The starting design was a nanobody (VHH) modelled against protein gp9 from Lysinibacillus. Both chains are numbered sequentially, not by an antibody scheme.

Target: MVKPIPLHLLIHTVVYHEYDPNSPFQDFYKAPVSIEFVRMEPSNKLITNSNGESVTSKATLFVDATFSNPIPSFIEKSKIVFEGKEYYVHVIDTLYTMINTPHHWELIL

Starting design: EVQLVESGGGLVQTGDSLRLSCAASGSTDGIKLMAWFRQAPGKQRELVARVDDELIPLYADFAKVRFTISRDTAKQTVYLQMSSLRPEDTAVYYCAVEIDDEMYWGQGTQVTVSS

Structure prediction before any mutation:
């Protein structure tokens, strides 16, 4: 049985700005969305993004399919704002339940 | 094994107040938090509020102003005081508790808010 992230850990709210490279009038982002009941964890890990570039992760954002709300379709290069700081999505890991539905997401920032 | 019994739901009018109660019995040792969720027809179940074992609450944004969660540790009971009710608050409200990183759910109580 695959369990959700324990609810007691999901204490944060972030603002998600979806990357839109075709925006003619903006800084390449769609209207922001506040995502509630998530978990921001500090990180300092060297990772390889989808373009093969090495980046140092600053944080991991955990989003739970059961408890977090709302859950947009996550896009790389999108912006996360948390406690007045800006983070940029380098890698999106979708972790699945045993029936191939999303269980949670880990956004490497 | 823990059992959860919700009460206090019903039919009310816009602007009314309602207090939900949920009593936990059985294996209640280790309850880390108690929570209220709601599910309107055709919608995903959503967290309304939760209160932990240090009595620290956390609310969904829609609930912060109009709803108050509280917990009586001696009775192992969680309450949801709902004020200024609106038709969009119509839902089945579920009590839940977290024990050992798992959630346990009550059967739900219907709240219906008429215009």
């Amino acid at each position: 049985m695959v369990k959700p992230i324990p609810l007691h850990l999901l204490i944060h709210t972030v603002v998600y700005h979806e990357y839109d490279p075709n925006s003619p009038f903006q800084d390449f982002y769609k209207a922001p969305v506040s995502i509630e009941f998530v978990r921001m964890e500090p990180s300092n890990k060297l990772i390889t993004n989808s373009n093969g570039e090495s980046v140092t992760s600053k944080a991991t954002l955990f989003v739970d399919a059961t408890f977090s709300n709302p859950i947009p379709s996550f896009i790389e290069k999108s912006k996360i704002v948390f406690e007045g700081k800006e983070y940029y999505v380098h890698v999106i890991d979708t972790l699945y339940t045993m029936i191939n539905t999303p269980h949670h997401w880990e956004l490497i920032l | 094994e823990v059992q959860l019994v919700e009460s206090g739901g019903g039919l009310v009018q816009t602007g009314d107040s309602l207090r939900l109660s949920c009593a936990a019995s059985g294996s209640t040792d280790g309850i880390k938090l108690m929570a209220w969720f709601r599910q309107a027809p055709g919608k995903q179940r959503e967290l309304v509020a939760r209160v932990d074992d240090e009595l620290i609450p956390l609310y969904a944004d829609f609930a912060k102003v109009r709803f108050t969660i509280s917990r009586d540790t001696a009775k192992q009971t969680v309450y949801l005081q709902m004020s200024s009710l609106r038709p969009e608050d119509t839902a089945v409200y579920y009590c839940a508790v977290e024990i050992d990183d798992e959630m346990y759910w009550g059967q739900g109580t219907q709240v219906t808010v008429s215009s």

The binder sat against the target's helical L7 and H8. Its L33, L47, R50 and M103 surrounded L7, while K32, L33 and E98 met H8, with E98 also hydrogen bonding to the helix backbone. Binder L47, L58 and A60 lay against the target's strand residue F37, and the binder's own F37 rested on target F67. In CDR3, E102 formed a salt bridge with target K3.

None of these binders was made or assayed, and every structure and binding effect was computed. A script chose the swaps, each time applying them to the best design so far, called the parent.

With K32E+R50A+L58Y, the binder was predicted to hold the target more tightly. The pose shifted. In CDR2, Y58 lay on target L7 and H8, where leucine had met I11 and F37, and A50 only grazed the L7 that arginine had leaned on. In CDR1, position 32 lost its contact with H8. Binder E98 let go of the helix backbone and L33 traded H8 for target F67, while framework F37 reached target T66 and Q44 hydrogen bonded to the backbone of target I71. Removing a long, charged side chain may have let the aromatic ring settle on the helix, though the swaps could not be credited separately. This variant became the parent.

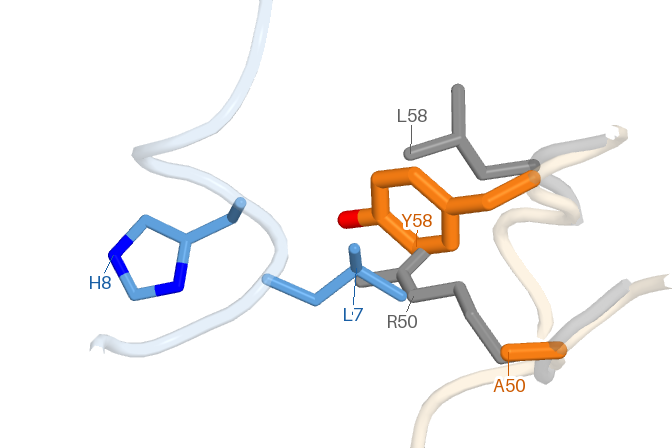
L58Y and R50A beside target L7 and H8, with the old binder laid onto the new pose, old side chains in gray, new ones in orange and target residues in blue. The close-ups each come from a single predicted structure, whose polar contacts are dashed; the text follows the consensus of the predictions, so the two can differ.

In the Y58G variant, predicted binding was weaker than in the parent. Glycine has no side chain to replace the ring, and position 58 lost its hold on target L7 and H8. As the only swap, it suggested that covering this part of the helix mattered. Tyrosine stayed.

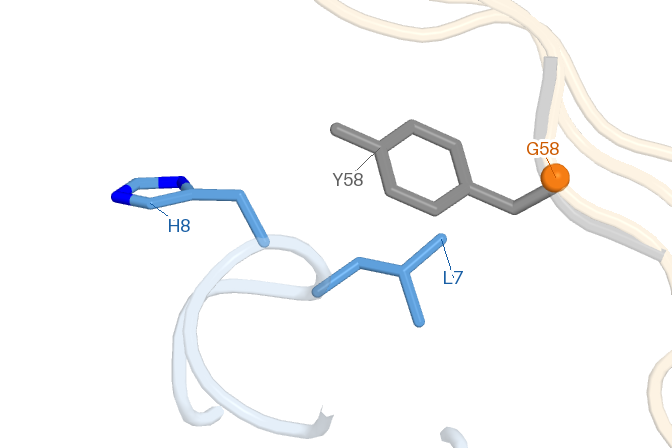
Y58G beside target L7 and H8.

Set against the parent, I56D+I99L came out ahead in predicted binding. Neither position 56 in CDR2 nor position 99 in CDR3 touched the target steadily, before or after, so the contacts did not explain the gain. An indirect effect on loop shape or charge was possible. Both swaps were carried forward.

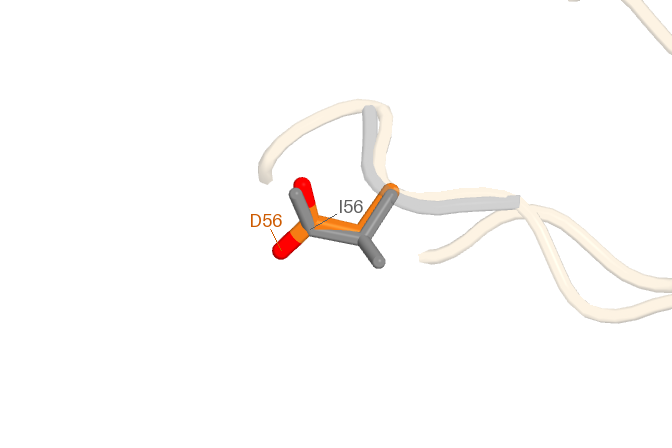
I56D, with no target residue close enough to be drawn.

Once L33F was made, the modelled interaction weakened. Leucine in CDR1 had touched both L7 and F67 of the target, whereas phenylalanine kept only F67, and binder M103 lost its own contact with F67. The larger, rigid ring probably fitted less well between these hydrophobic residues. The swap was dropped.

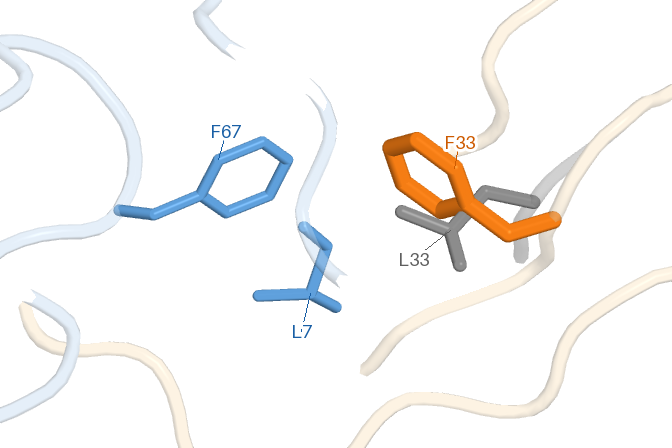
L33F with target L7 and F67.

With L33K+E102W, predicted binding fell sharply. No reliable pose emerged, so there were no new contacts to read. Lysine would have put a charge where leucine met target L7 and F67, a plausible cost, but the bulky tryptophan, replacing a glutamate that only brushed target M1, could also have contributed. Neither was kept.

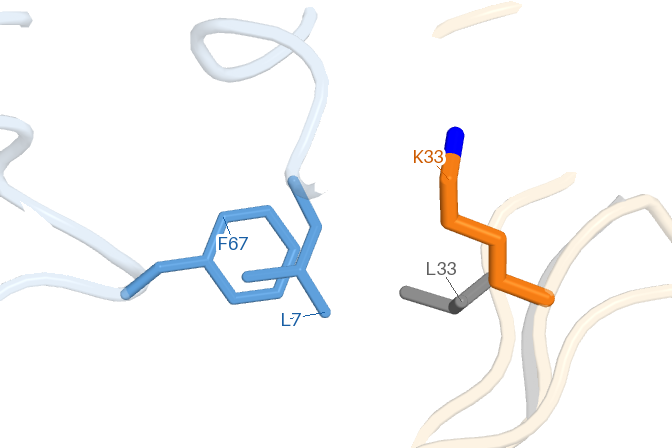
L33K with target L7 and F67, the variant laid onto the earlier design's pose.

E102L left the computed interaction about as strong as before. Leucine settled against target M1, which glutamate had hardly reached. Binder L47 gained a contact with target F67 while M103 lost one. The extra hydrophobic contact at the target's N-terminus brought no net benefit, and the parent was retained.

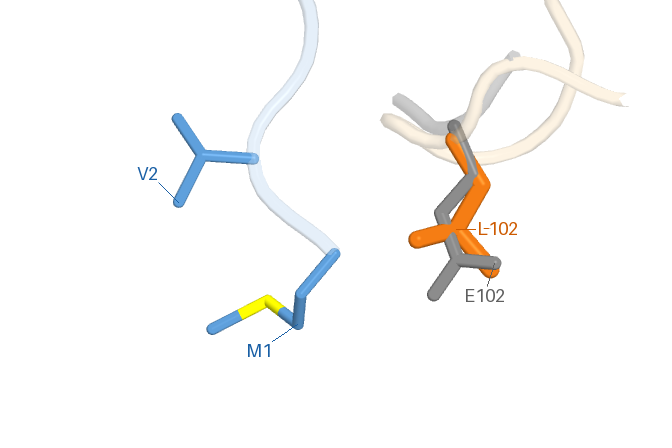
E102L near target M1 and V2.

With L33P+Y58F+D101N, the binder was expected to hold the target far less tightly. Its placement was too uncertain to interpret. In the parent, L33 had touched target L7 and F67, Y58 had covered L7 and H8, and D101 had engaged target K3 through a salt bridge and a backbone hydrogen bond. Proline constrains the backbone, phenylalanine lacks tyrosine's hydroxyl and asparagine lacks the charge, but these effects could not be separated. The variant was set aside.

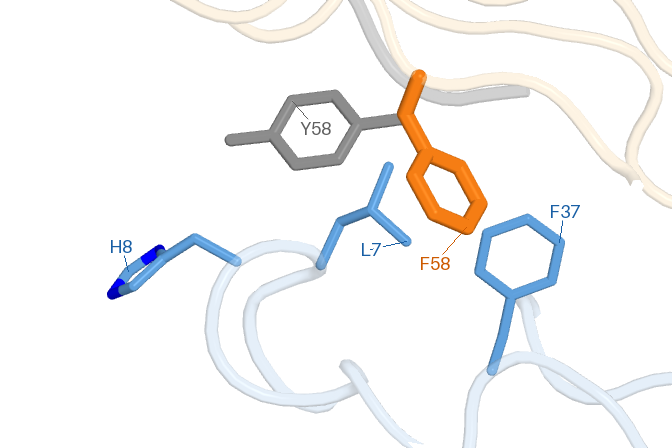
Y58F with target L7, H8 and F37, the variant laid onto the earlier design's pose.

In the A50P+Y58N+D101R variant, modelled binding was much weaker than in the parent. P50 made firmer contact with target L7, but the small, polar N58 left the helix for target F37. R101 still lay against target K3, now with like charges together and without the salt bridge or backbone hydrogen bond. Any of these, or proline's strain on the binder backbone, could have cost binding. None was kept.

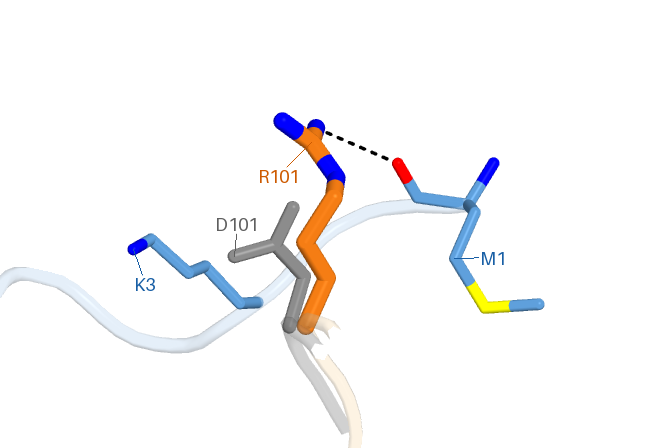
D101R near target M1 and K3.

Compared with the parent, A50R+Y58L+M103L placed far lower for predicted binding. The pose shifted toward the starting arrangement. R50 lay on target L7 and hydrogen bonded to its backbone, L58 moved to target I11, and L103 kept target F67 but lost P4. Binder E98 regained its bond to the L7 backbone, while the contacts of L33 with target F67, binder F37 with T66 and Q44 with I71 disappeared. The added hydrogen bonds apparently did not compensate, and the parent stood.

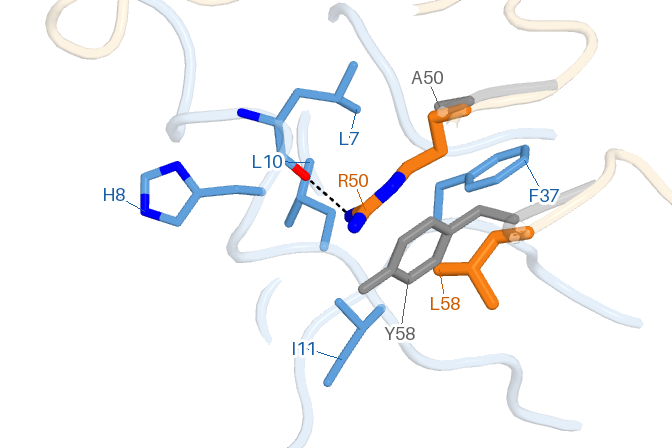
Y58L and A50R with target L7, H8, L10, I11 and F37, the old binder laid onto the new pose.

Once L33P+D101N was made, the predicted interaction was badly undermined. Again the binder had no dependable pose. Y58 was intact this time, so the pair was damaging even without Y58F. Whether the cause was proline at the target's L7 and F67, or the loss of charge beside its K3, remained open. Both swaps were discarded.

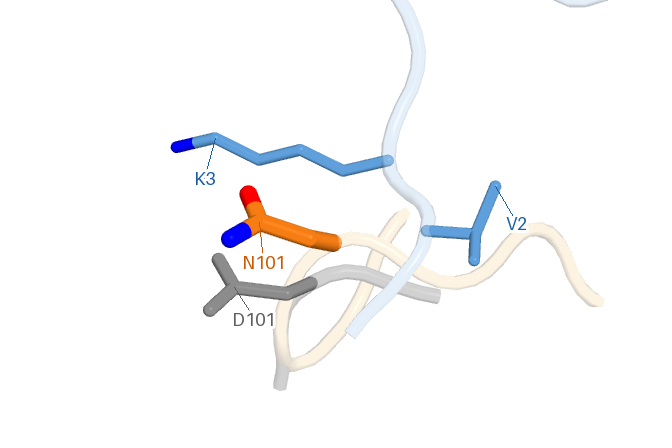
D101N near target V2 and K3, the variant laid onto the earlier design's pose.

With A50R alone, computed binding dropped steeply. Alanine had only skimmed target L7, and with arginine the complex could not be placed with confidence. A position with so little contact could still matter greatly: with Y58 also lying on L7, there was probably no room for a long, charged side chain. Alanine stayed.

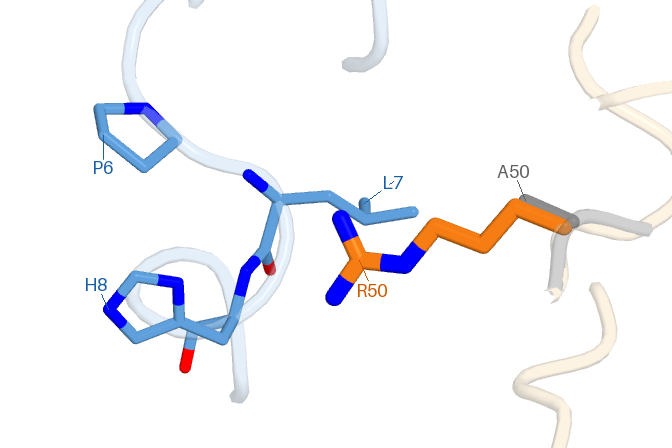
A50R with target P6, L7 and H8, the variant laid onto the earlier design's pose.

Y59L+E98I+D101E left the predicted interaction essentially undisturbed. I98 pressed on target K3, P4 and F67, where glutamate had only grazed K3 and P4. E101 preserved the salt bridge and backbone hydrogen bond to K3, and position 59 remained at the edge of target F37. Binder L47 also reached target F67, and M103 formed a backbone hydrogen bond with target M1. More contacts did not add up to a better design, so the parent was unchanged.

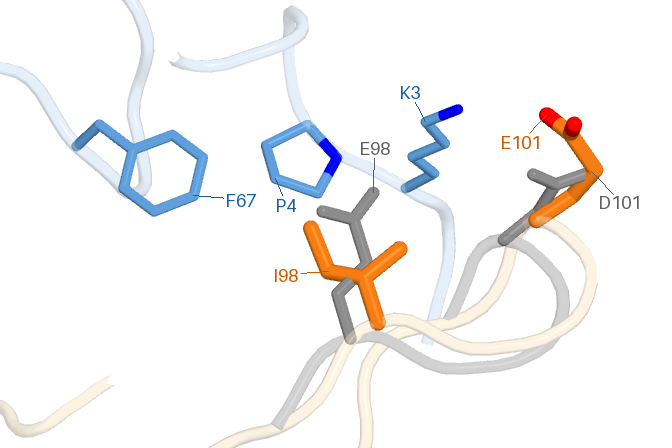
D101E and E98I with target K3, P4 and F67.

With A50R+D56I+Y58L, the binder was predicted to grip the target much more weakly. The pose again moved toward the starting one. L58 returned to target I11 and F37, R50 only brushed L7, H8 and I11, and position 56 stayed out of contact. Binder L33 went back from target F67 to H8, and the framework contacts with target T66 and I71 were lost. Both variants combining R50 with L58 had now given up the same contacts, suggesting that these positions together steered the pose. The variant was dropped.

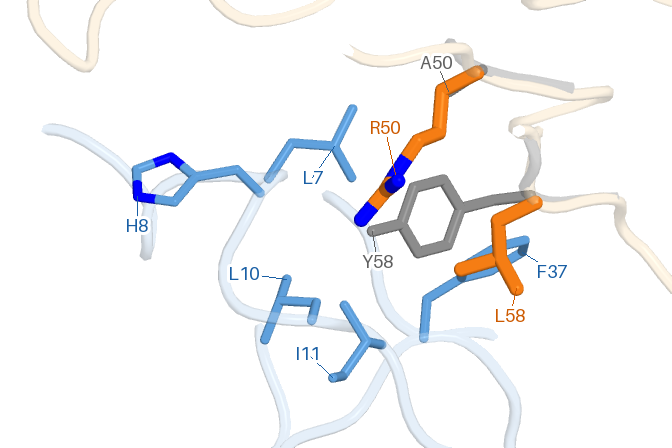
Y58L and A50R beside target L7, H8, L10, I11 and F37, the old binder laid onto the new pose.

In the E102G variant, predicted binding was stronger than in the parent. Glycine lay lightly along target M1, V2 and K3, binder E98 gained a contact with target P4, and D101 lost its salt bridge to K3. Since leucine at 102 had changed little, removing the charge was unlikely to be the whole reason. Glycine's small size or backbone freedom may have let CDR3 settle better. This became the new parent.

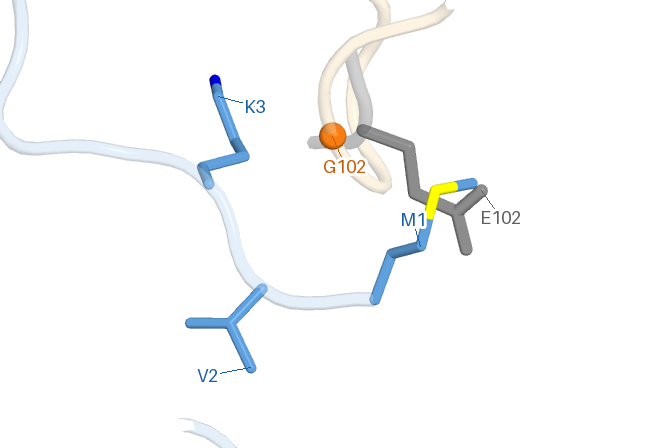
E102G along target M1, V2 and K3.

Next to the parent, A50V+L99I+Y104L fell far behind in predicted binding. V50 pressed on target L7, but binder L47 lost L7, and L33 lost both L7 and F67. Position 99 still only skimmed target K3, and position 104 had no steady contact either way. The branched valine may have crowded its neighbours off the target, although the CDR3 swaps could have acted indirectly. None was carried forward.

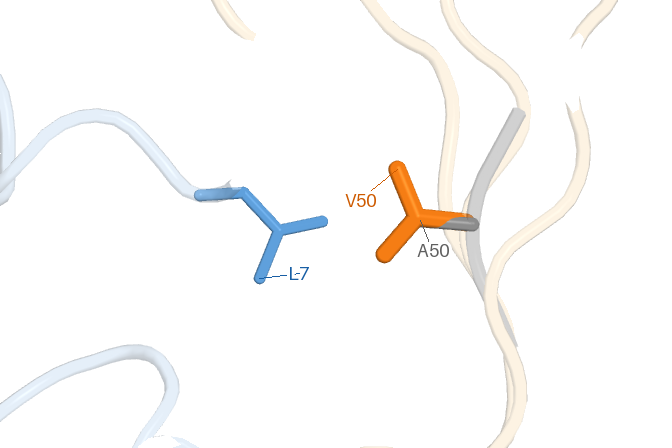
A50V beside target L7.

Once Y58L+G102E was made, the modelled interaction was greatly weakened. L58 kept target L7 but not H8, and E102 had no steady contact. Binder D101 recovered its salt bridge and backbone hydrogen bond to target K3, while E98 lost P4. The restored bonds did not rescue the variant. Undoing the helpful glycine and uncovering H8 probably both contributed, and the parent was kept.

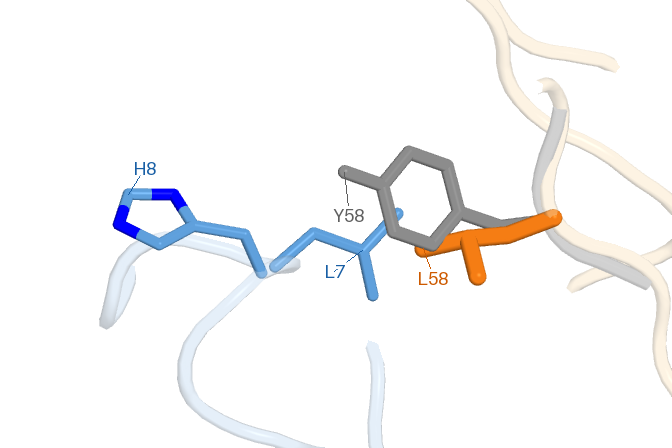
Y58L beside target L7 and H8.

The best design overall was the E102G variant, which carried K32E+R50A+I56D+L58Y+I99L+E102G relative to the start. It was predicted to bind far better than the starting design, and its interface was modelled with confidence.

Final design: EVQLVESGGGLVQTGDSLRLSCAASGSTDGIELMAWFRQAPGKQRELVAAVDDELDPYYADFAKVRFTISRDTAKQTVYLQMSSLRPEDTAVYYCAVELDDGMYWGQGTQVTVSS

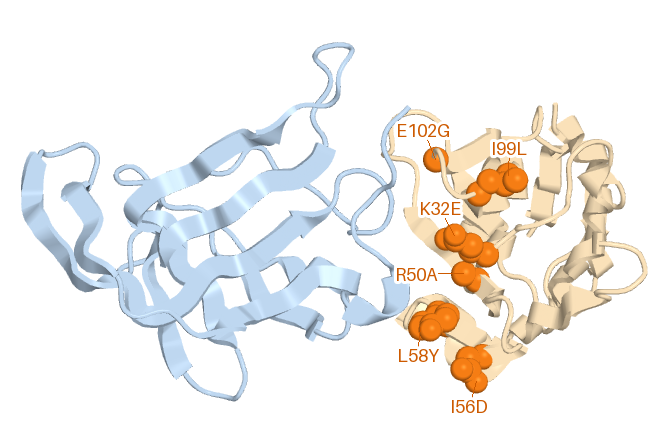
The whole final complex, with the target in pale blue, the binder in pale orange and the side chains that differ from the start as orange spheres.

For this target, the predictions favored a close hydrophobic fit around its L7 and F67. Binder L33 bridged the two, Y58 covered L7 and H8, and a small alanine at 50 appeared to leave room for both. The framework carried much of the rest: L47 and A60 met target F37, binder F37 met T66 and F67, and the polar Q44 and E46 hydrogen bonded to target I71 and N69. Near the target's N-terminus, E32 formed a salt bridge with K3, E98 lay on K3 and P4, M103 spanned P4, T66 and F67, and glycine was the preferred residue at 102. D56 and L99 were favored as a pair, for reasons the contacts did not reveal.

The predictions argued against arginine at 50, phenylalanine at 33 and glycine at 58. Proline or valine at 50, lysine or proline at 33, and leucine, asparagine or phenylalanine at 58 also appeared in poor variants, though only alongside other swaps. Extra contacts and the D101 salt bridge did not reliably improve predicted binding, and keeping the fit around the target's L7, H8 and F67 was the better guide.